# Mutating an antibody Fv against a Haloferacales DUF7344 protein

The target was a DUF7344 domain-containing protein from Haloferacales, possibly a single domain of it: MEQQTNSVTTSTALELLKNPCRKALLQQLILVEQQPVHLDHLIGLLPDGNSPEAQAQLKTELHHIHLPKLADADVIAYNQTDETISYRSTRKIEKLIDFIDTSL

The starting Fv, numbered sequentially along each chain, was: VH: EVQLVESGGGLVQPGGSLRLSCAASGFTENRPLFHWVRQAPGKGLEWVGLILRQYFIIIYDPKFQDRATISADNSKNTAYLQMNSLRAEDTAVYYCARAYRRPLDYWGQGTLVTVSS VL: DIQMTQSPSSLSASVGDRVTITCRASRDNSYLLNWYQQKPGKAPKVLIYYASRLDEGVPSRFSGSGSGTDYTLTISSLQPEDFATYYCLQLLYRFFTFGQGTKVEIK

Predicted complex (target, then binder):
Amino acid sequence: MEQQTNSVTTSTALELLKNPCRKALLQQLILVEQQPVHLDHLIGLLPDGNSPEAQAQLKTELHHIHLPKLADADVIAYNQTDETISYRSTRKIEKLIDFIDTSL
Amino acid sequence: EVQLVESGGGLVQPGGSLRLSCAASGFTENRPLFHWVRQAPGKGLEWVGLILRQYFIIIYDPKFQDRATISADNSKNTAYLQMNSLRAEDTAVYYCARAYRRPLDYWGQGTLVTVSS
Amino acid sequence: DIQMTQSPSSLSASVGDRVTITCRASRDNSYLLNWYQQKPGKAPKVLIYYASRLDEGVPSRFSGSGSGTDYTLTISSLQPEDFATYYCLQLLYRFFTFGQGTKVEIK
């Protein structure tokens, strides 16, 4: 039984998950095996990504705000040049997402 | 080139148990995510649960939670479904599926479990 | 406690017809919905992932749309090989739920 460990504090995990876009992005990355995933693939799956204009704005926010926050916490690996994202297994994040989805 | 093969089906008496296997081959990743789905004859698809071995996440549909166990063998790229206290309505083809590029994009051909006296 | 209501349960159509199948979720999905085709005696095959994206090799006569709670699969010009049962699947984390299916039969 191998566990992926991550030292994310509870406070940091809650800060990451309070934003619906970051939560949805992580849920999408958890649901598939193959990584890395290209940013353009994820954009249409996120809240408010239902038009070309909204997708362009969402991409800008992901690139400048959300992906750096997730990468700084070591929850994802973000390659800015390739625009690819890999999820780094974080048991605390997964438990919190599960709690939010089942209890709130 | 990629394959999922279910096995362990057959005839079971009411109150008995099933233990199914899903052997995967040809996948090039190390984060297997197995789903179990069943389909009673002439009926629709019913999601049973999933296991994500790398993260040790196991999730069930609540209707199966108290009598189903999903597990995996890390060394064999194989997932298992155990169900106890079987009833006639558990008669179904049991499929395993993977979420390789997309959720449930690869499916096995299924194994039939018949619950009958 | 999430429900997926698929309509119609069955339909009869002729080759060349435009066919529309709907799936309604009891809560907001945020595009997290796939469509599957199943032929008798076969495993399901994914057609549409994430509401609107065609899987590789799926003919362009298939399309998906919708957001929130209401989703649609459309076959613009039905072909003989499209007579099958179609299922939607909700992909919310922890809440994977199939619709009950729509059988498309030849008229």

All structures and outcomes here were computed, and no affinity was measured.

## The heavy chain around the target's E33 loop

Round 1 combined heavy Y100->S with light Y31->R, and predicted binding fell relative to the start. Heavy Y100, in CDR-H3, had lain against target E33 and Q34, hydrogen bonding to them backbone to backbone, while light Y31, in CDR-L1, touched target N50. Serine may have left that backbone pairing poorly supported, but the variant could not be placed reliably, and either mutation could have been responsible.

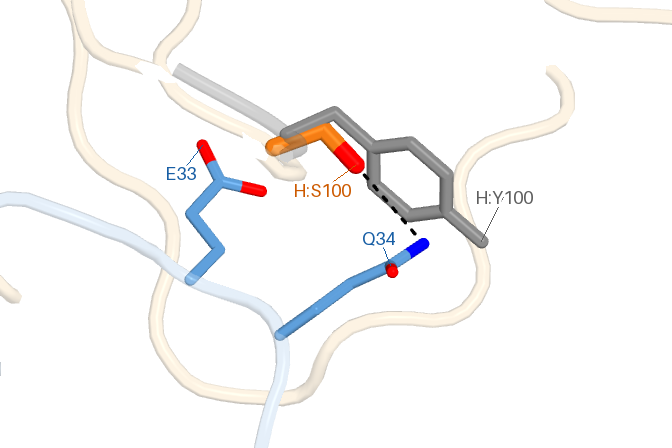
Heavy Y100->S beside target E33 and Q34, with the old side chain gray, the new one orange and target residues blue. Here and below, any dashes link polar atoms that lie close in one sampled model; the discussion ignores those that don't recur across predictions.

Round 2 tried heavy L33->R with heavy A99->V, and the computed verdict was strongly detrimental. Both original residues had used their backbones to hydrogen bond with target E33, and the leucine also touched target L31. No dependable pose emerged. A branched valine might crowd such a close backbone approach, though its effect was not separated from the arginine's.

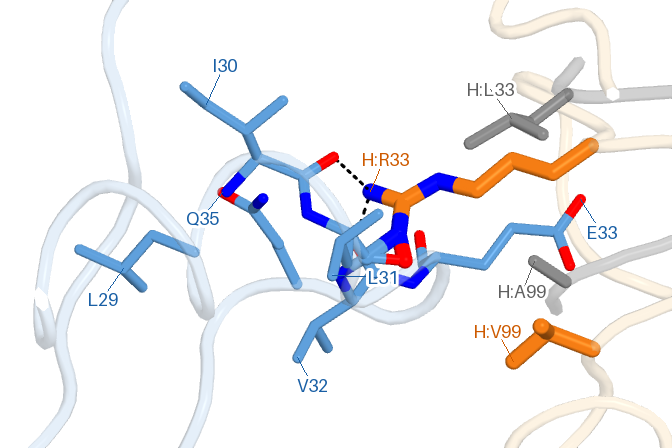
Heavy L33->R and A99->V near target L31, V32 and E33.

After heavy A99->K and Y100->K in round 3, the binder showed a large predicted loss in affinity. Lysines might seem natural partners for target E33, but these positions had held it largely through the main chain. The pose became uncertain, perhaps because adjacent long, charged side chains disturbed that pairing.

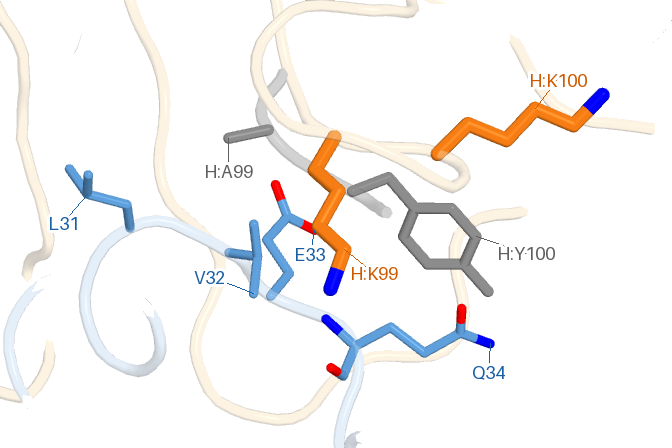
Heavy A99->K and Y100->K, laid onto the earlier pose, near target V32, E33 and Q34.

With heavy R31->L in round 4, the prediction was essentially no change. The CDR-H1 arginine had hydrogen bonded to the backbone of target V32 and leaned on target Q35, whereas leucine only grazed target E33. The binder shifted, so that heavy R53 took over the bond to V32 and heavy Y55 lost target S89. That exchange may have evened things out, and the starting design was kept.

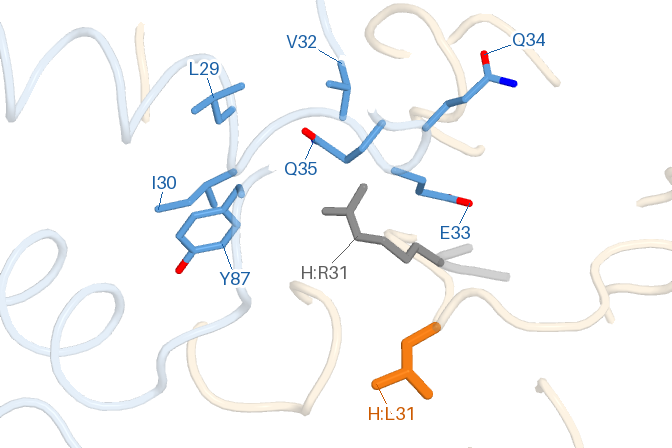
Heavy R31->L near target V32, E33 and Q35.

## Aromatic side chains across both chains

Round 5, light Y93->H, gave much weaker computed binding. This CDR-L3 tyrosine had rested on target Q27, I30, I97 and D98, a partly hydrophobic patch formed by helices. The histidine variant had no trustworthy pose, and its more polar ring plausibly made a poor partner for the isoleucines.

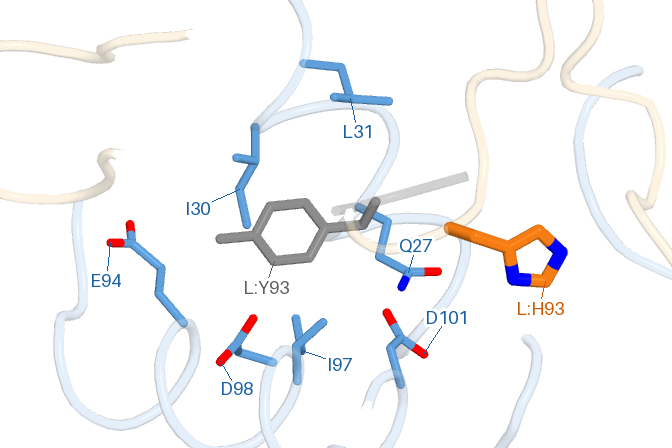
Light Y93->H, laid onto the earlier pose, near target Q27, I30, I97 and D98.

In round 6, the model suggested that heavy Y55->I left affinity far lower. The CDR-H2 tyrosine had hydrogen bonded to target S89, lain against S89 and E94, and bonded through its backbone to target R91. Isoleucine offers neither a broad ring nor a hydroxyl, though with the pose unresolved the cause remained open.

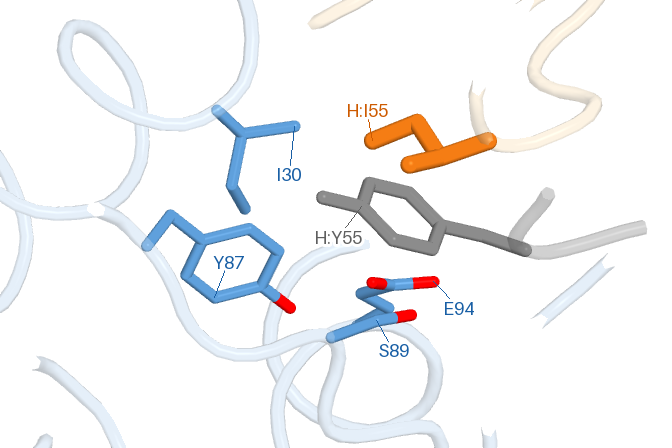
Heavy Y55->I near target S89 and E94.

Round 7 introduced light Y49->I, which sharply reduced predicted binding. This framework tyrosine had sat against target H41, and the variant could not be docked convincingly. So modest a contact hardly explained the size of the loss; the ring may also have supported the neighbouring loops.

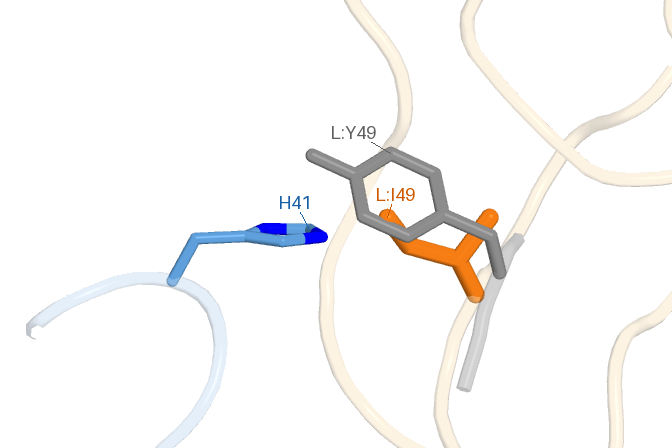
Light Y49->I, laid onto the earlier pose, beside target H41.

Round 8 paired heavy Y55->W with light F95->R, and the computed verdict was beneficial. Tryptophan stayed against target S89 without the tyrosine's hydrogen bonds. In CDR-L3, arginine only brushed target T102, where phenylalanine had made firmer contact. These contacts did not explain the gain, and neither mutation was isolated. Still, set beside round 6, the result suggested that heavy 55 needed a ring more than a hydroxyl. Both mutations were carried forward.

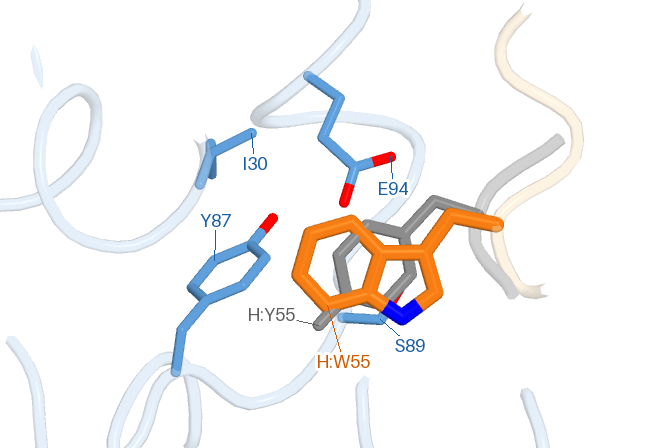
Heavy Y55->W near target Y87, S89 and E94.

After heavy L33->S, heavy Y100->F and light Y31->R in round 9, predicted affinity dropped far below the best design so far. Both heavy residues had been touching target E33, and light Y31 by then hydrogen bonded to target Q28 and rested on P47. No reliable pose remained. Light Y31->R had also featured in round 1, making it a suspect, but it was never tested alone.

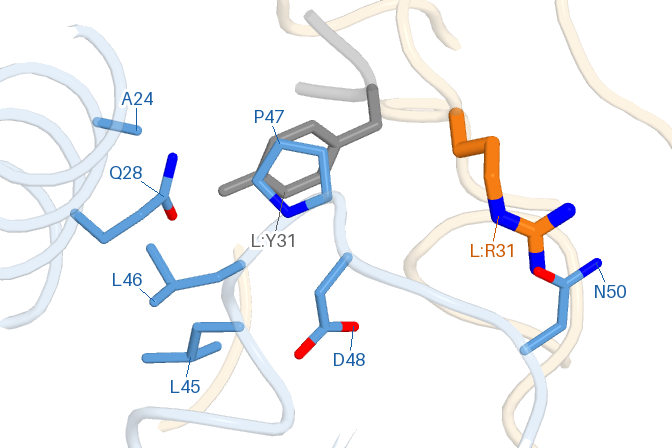
Light Y31->R near target Q28, L45 and P47.

## Heavy CDR-H1 and CDR-H2

With heavy I57->E in round 10, the predicted verdict was no change. The isoleucine had only skimmed target E94. Glutamate formed a salt bridge with target K95 but also sat near the like-charged D98, so attraction and repulsion may have cancelled. Heavy R31 also lost its bond to target V32. The mutation was not kept.

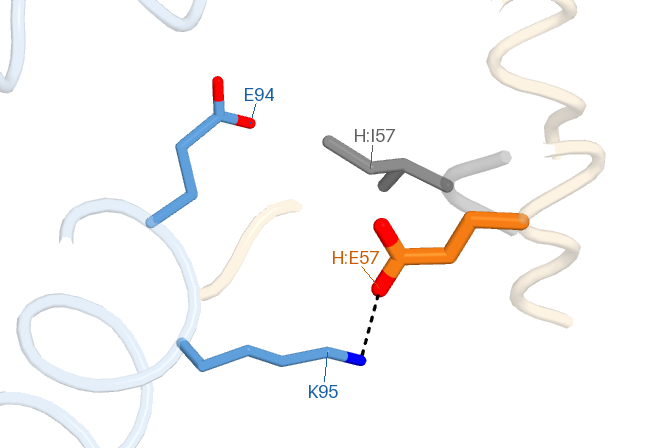
Heavy I57->E near target E94 and K95.

Round 11, heavy N30->T, gave weaker computed binding and was set aside. Neither residue held a steady contact with the target, so the contacts offered no explanation. An effect on the shape of CDR-H1 was one possibility.

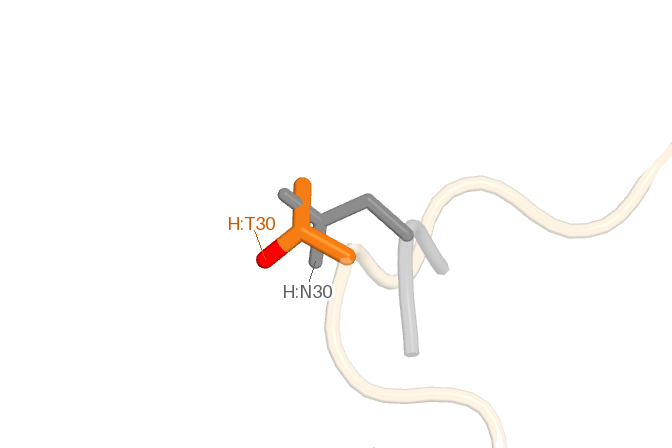
Heavy N30->T, with no target residue close enough to be drawn.

In round 12, the model suggested that heavy N30->T, L33->R and I57->E together left affinity higher than before. Heavy R33 kept the leucine's backbone bond to target E33 and added a salt bridge with target E94. Heavy E57 paired with target K95, this time without the close approach to D98, while heavy T30 lightly touched target Q3 and Q35. Heavy Q54 also gained a hydrogen bond to target S89.

Since the other two mutations had not helped singly, the arginine was a plausible contributor, although the gain may have required the combination. Its fit here also shifted suspicion for round 2 toward heavy A99->V. All three were carried forward.

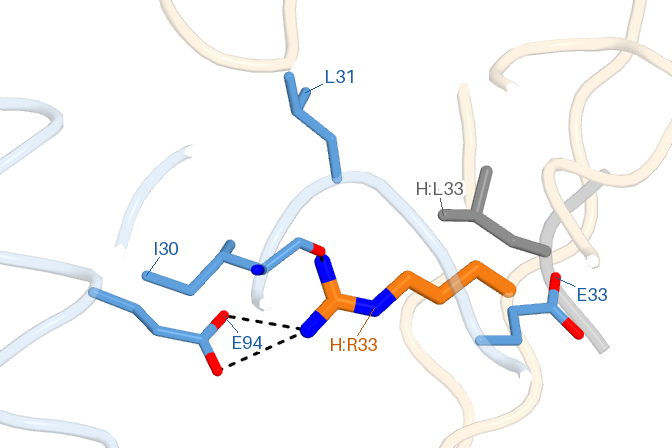
Heavy L33->R near target L31, E33 and E94.

Round 13 made heavy E29->S, which improved predicted binding and was kept. The glutamate had been sitting close to target E33, acid against acid. Serine kept the contact and offered a hydrogen bond instead. Replacing repulsion with a small neutral donor probably explained the gain, even though heavy A99 lost one of its bonds to E33.

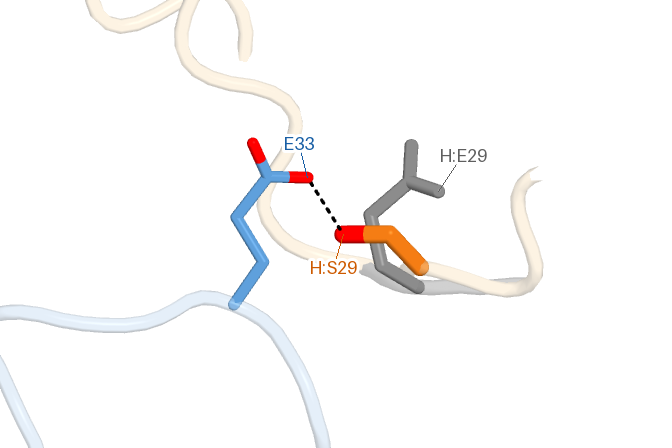
Heavy E29->S beside target E33.

## Light CDR-L3 and the loops around target I30 and L45

Round 14 tested light Y93->V, and the computed verdict was favorable. By this stage the tyrosine only grazed target D98 and D101. Valine settled onto target Q27, I30, I97 and D98, the patch that tyrosine had originally occupied. Light L32 gained contact with target L31, and heavy R31 with target I30. A compact hydrophobic group apparently seated better here, enough to outweigh losing the salt bridges from heavy E57 to target K95 and from light R94 to target D98. The valine was carried forward.

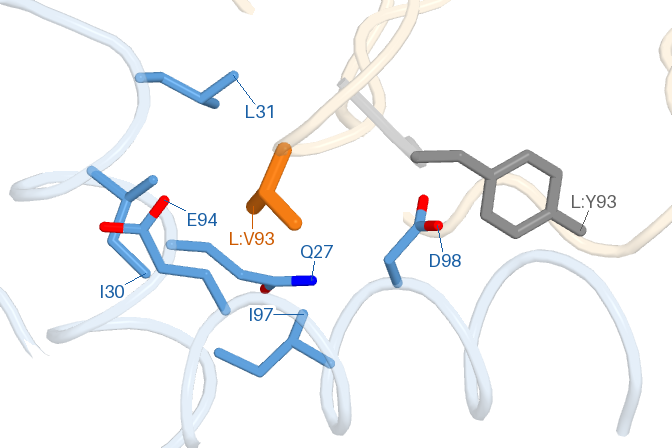
Light Y93->V, with the old binder laid onto the new pose, near target Q27, I30, I97 and D98.

After heavy R31->K in round 15, predicted affinity was level with the best design so far. The arginine had been hydrogen bonding to the backbone of target L29, I30 and V32. Lysine preserved those bonds and the contact with target Y87, giving up the packing against I30. Either cation seemed able to serve the backbone carbonyls, and arginine stayed.

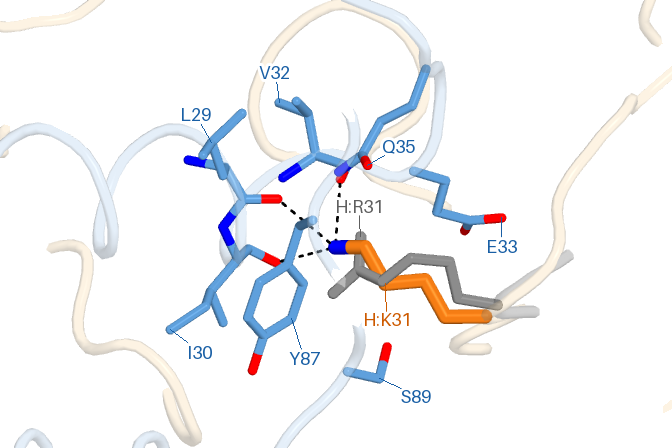
Heavy R31->K near target L29, I30, V32 and Y87.

With light Y31->L and R53->A in round 16, the prediction was again little change. Leucine stayed against target P47 but lost the tyrosine's hydrogen bond to target Q28. In CDR-L2, alanine gave up the arginine's bond to the backbone of target G44 and most of its contact with L45, while light Y49 picked up target H41. The lost bonds were probably dispensable or compensated. Neither mutation was kept.

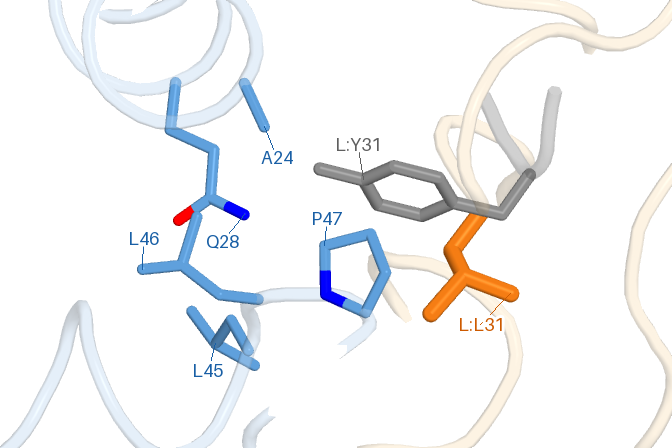
Light Y31->L near target Q28, L45 and P47.

Round 17, light V93->W, gave weaker computed binding. Of the valine's patch, tryptophan retained only target D98. Light L32 came away from target L31, and light R94 from target E94 and K95. The indole was probably too bulky to seat and held its neighbours off the surface, so valine remained.

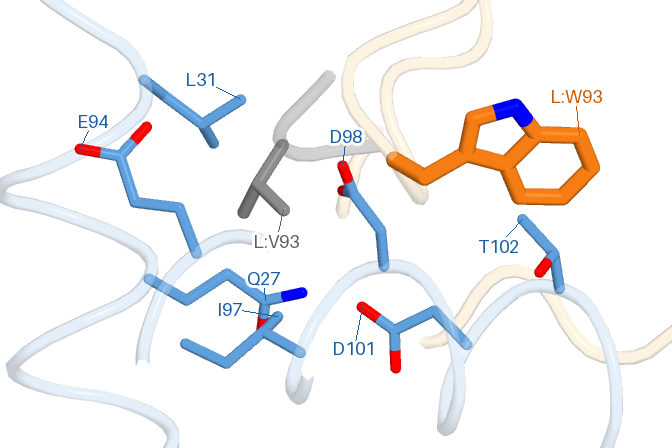
Light V93->W near target Q27, I97 and D98.

## What this target wants from a binder

The best design overall came from round 14 and was predicted to bind far better than the start, with a confidently modelled interface. It carried heavy E29->S, N30->T, L33->R, Y55->W and I57->E, plus light Y93->V and F95->R.

Its sequence was: VH: EVQLVESGGGLVQPGGSLRLSCAASGFTSTRPRFHWVRQAPGKGLEWVGLILRQWFEIIYDPKFQDRATISADNSKNTAYLQMNSLRAEDTAVYYCARAYRRPLDYWGQGTLVTVSS VL: DIQMTQSPSSLSASVGDRVTITCRASRDNSYLLNWYQQKPGKAPKVLIYYASRLDEGVPSRFSGSGSGTDYTLTISSLQPEDFATYYCLQLLVRRFTFGQGTKVEIK

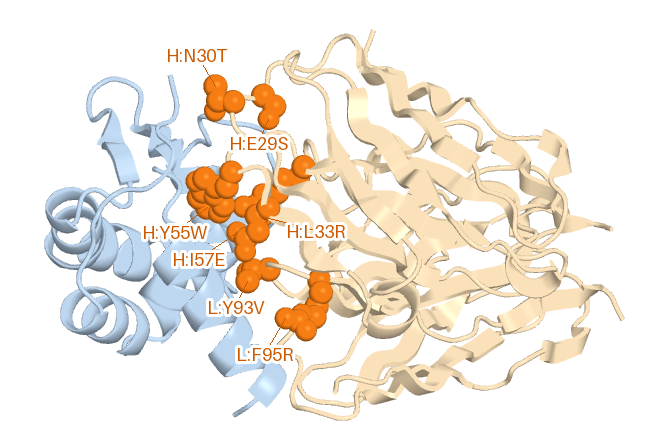
The final complex, with the target pale blue, the binder pale orange and side chains that differ from the start as orange spheres.

The predictions favored a close hold on the target's E33 loop: backbone pairing from heavy A99 and Y100, a salt bridge from heavy R98, and a small neutral donor at heavy 29 in place of an acid. Every variant that altered heavy 99 or 100 fared worse, although each carried more than one mutation. Arginine and lysine served equally at heavy 31.

Around target S89 to E94, they favored an aromatic at heavy 55. In the final model, heavy R33 paired with target E94, heavy E57 with target R91, and light R95 with target D98. Those charges arrived in combinations, and a new salt bridge alone did not guarantee a predicted gain.

On the light chain, the predictions favored a compact hydrophobe at position 93 against target I30 and I97, with light L32, L91 and F96 covering target L31. Light 31 and 53 tolerated leucine and alanine together. The choices to avoid were histidine or tryptophan at light 93, isoleucine in place of the rings at heavy 55 or light 49, and, less certainly, arginine at light 31.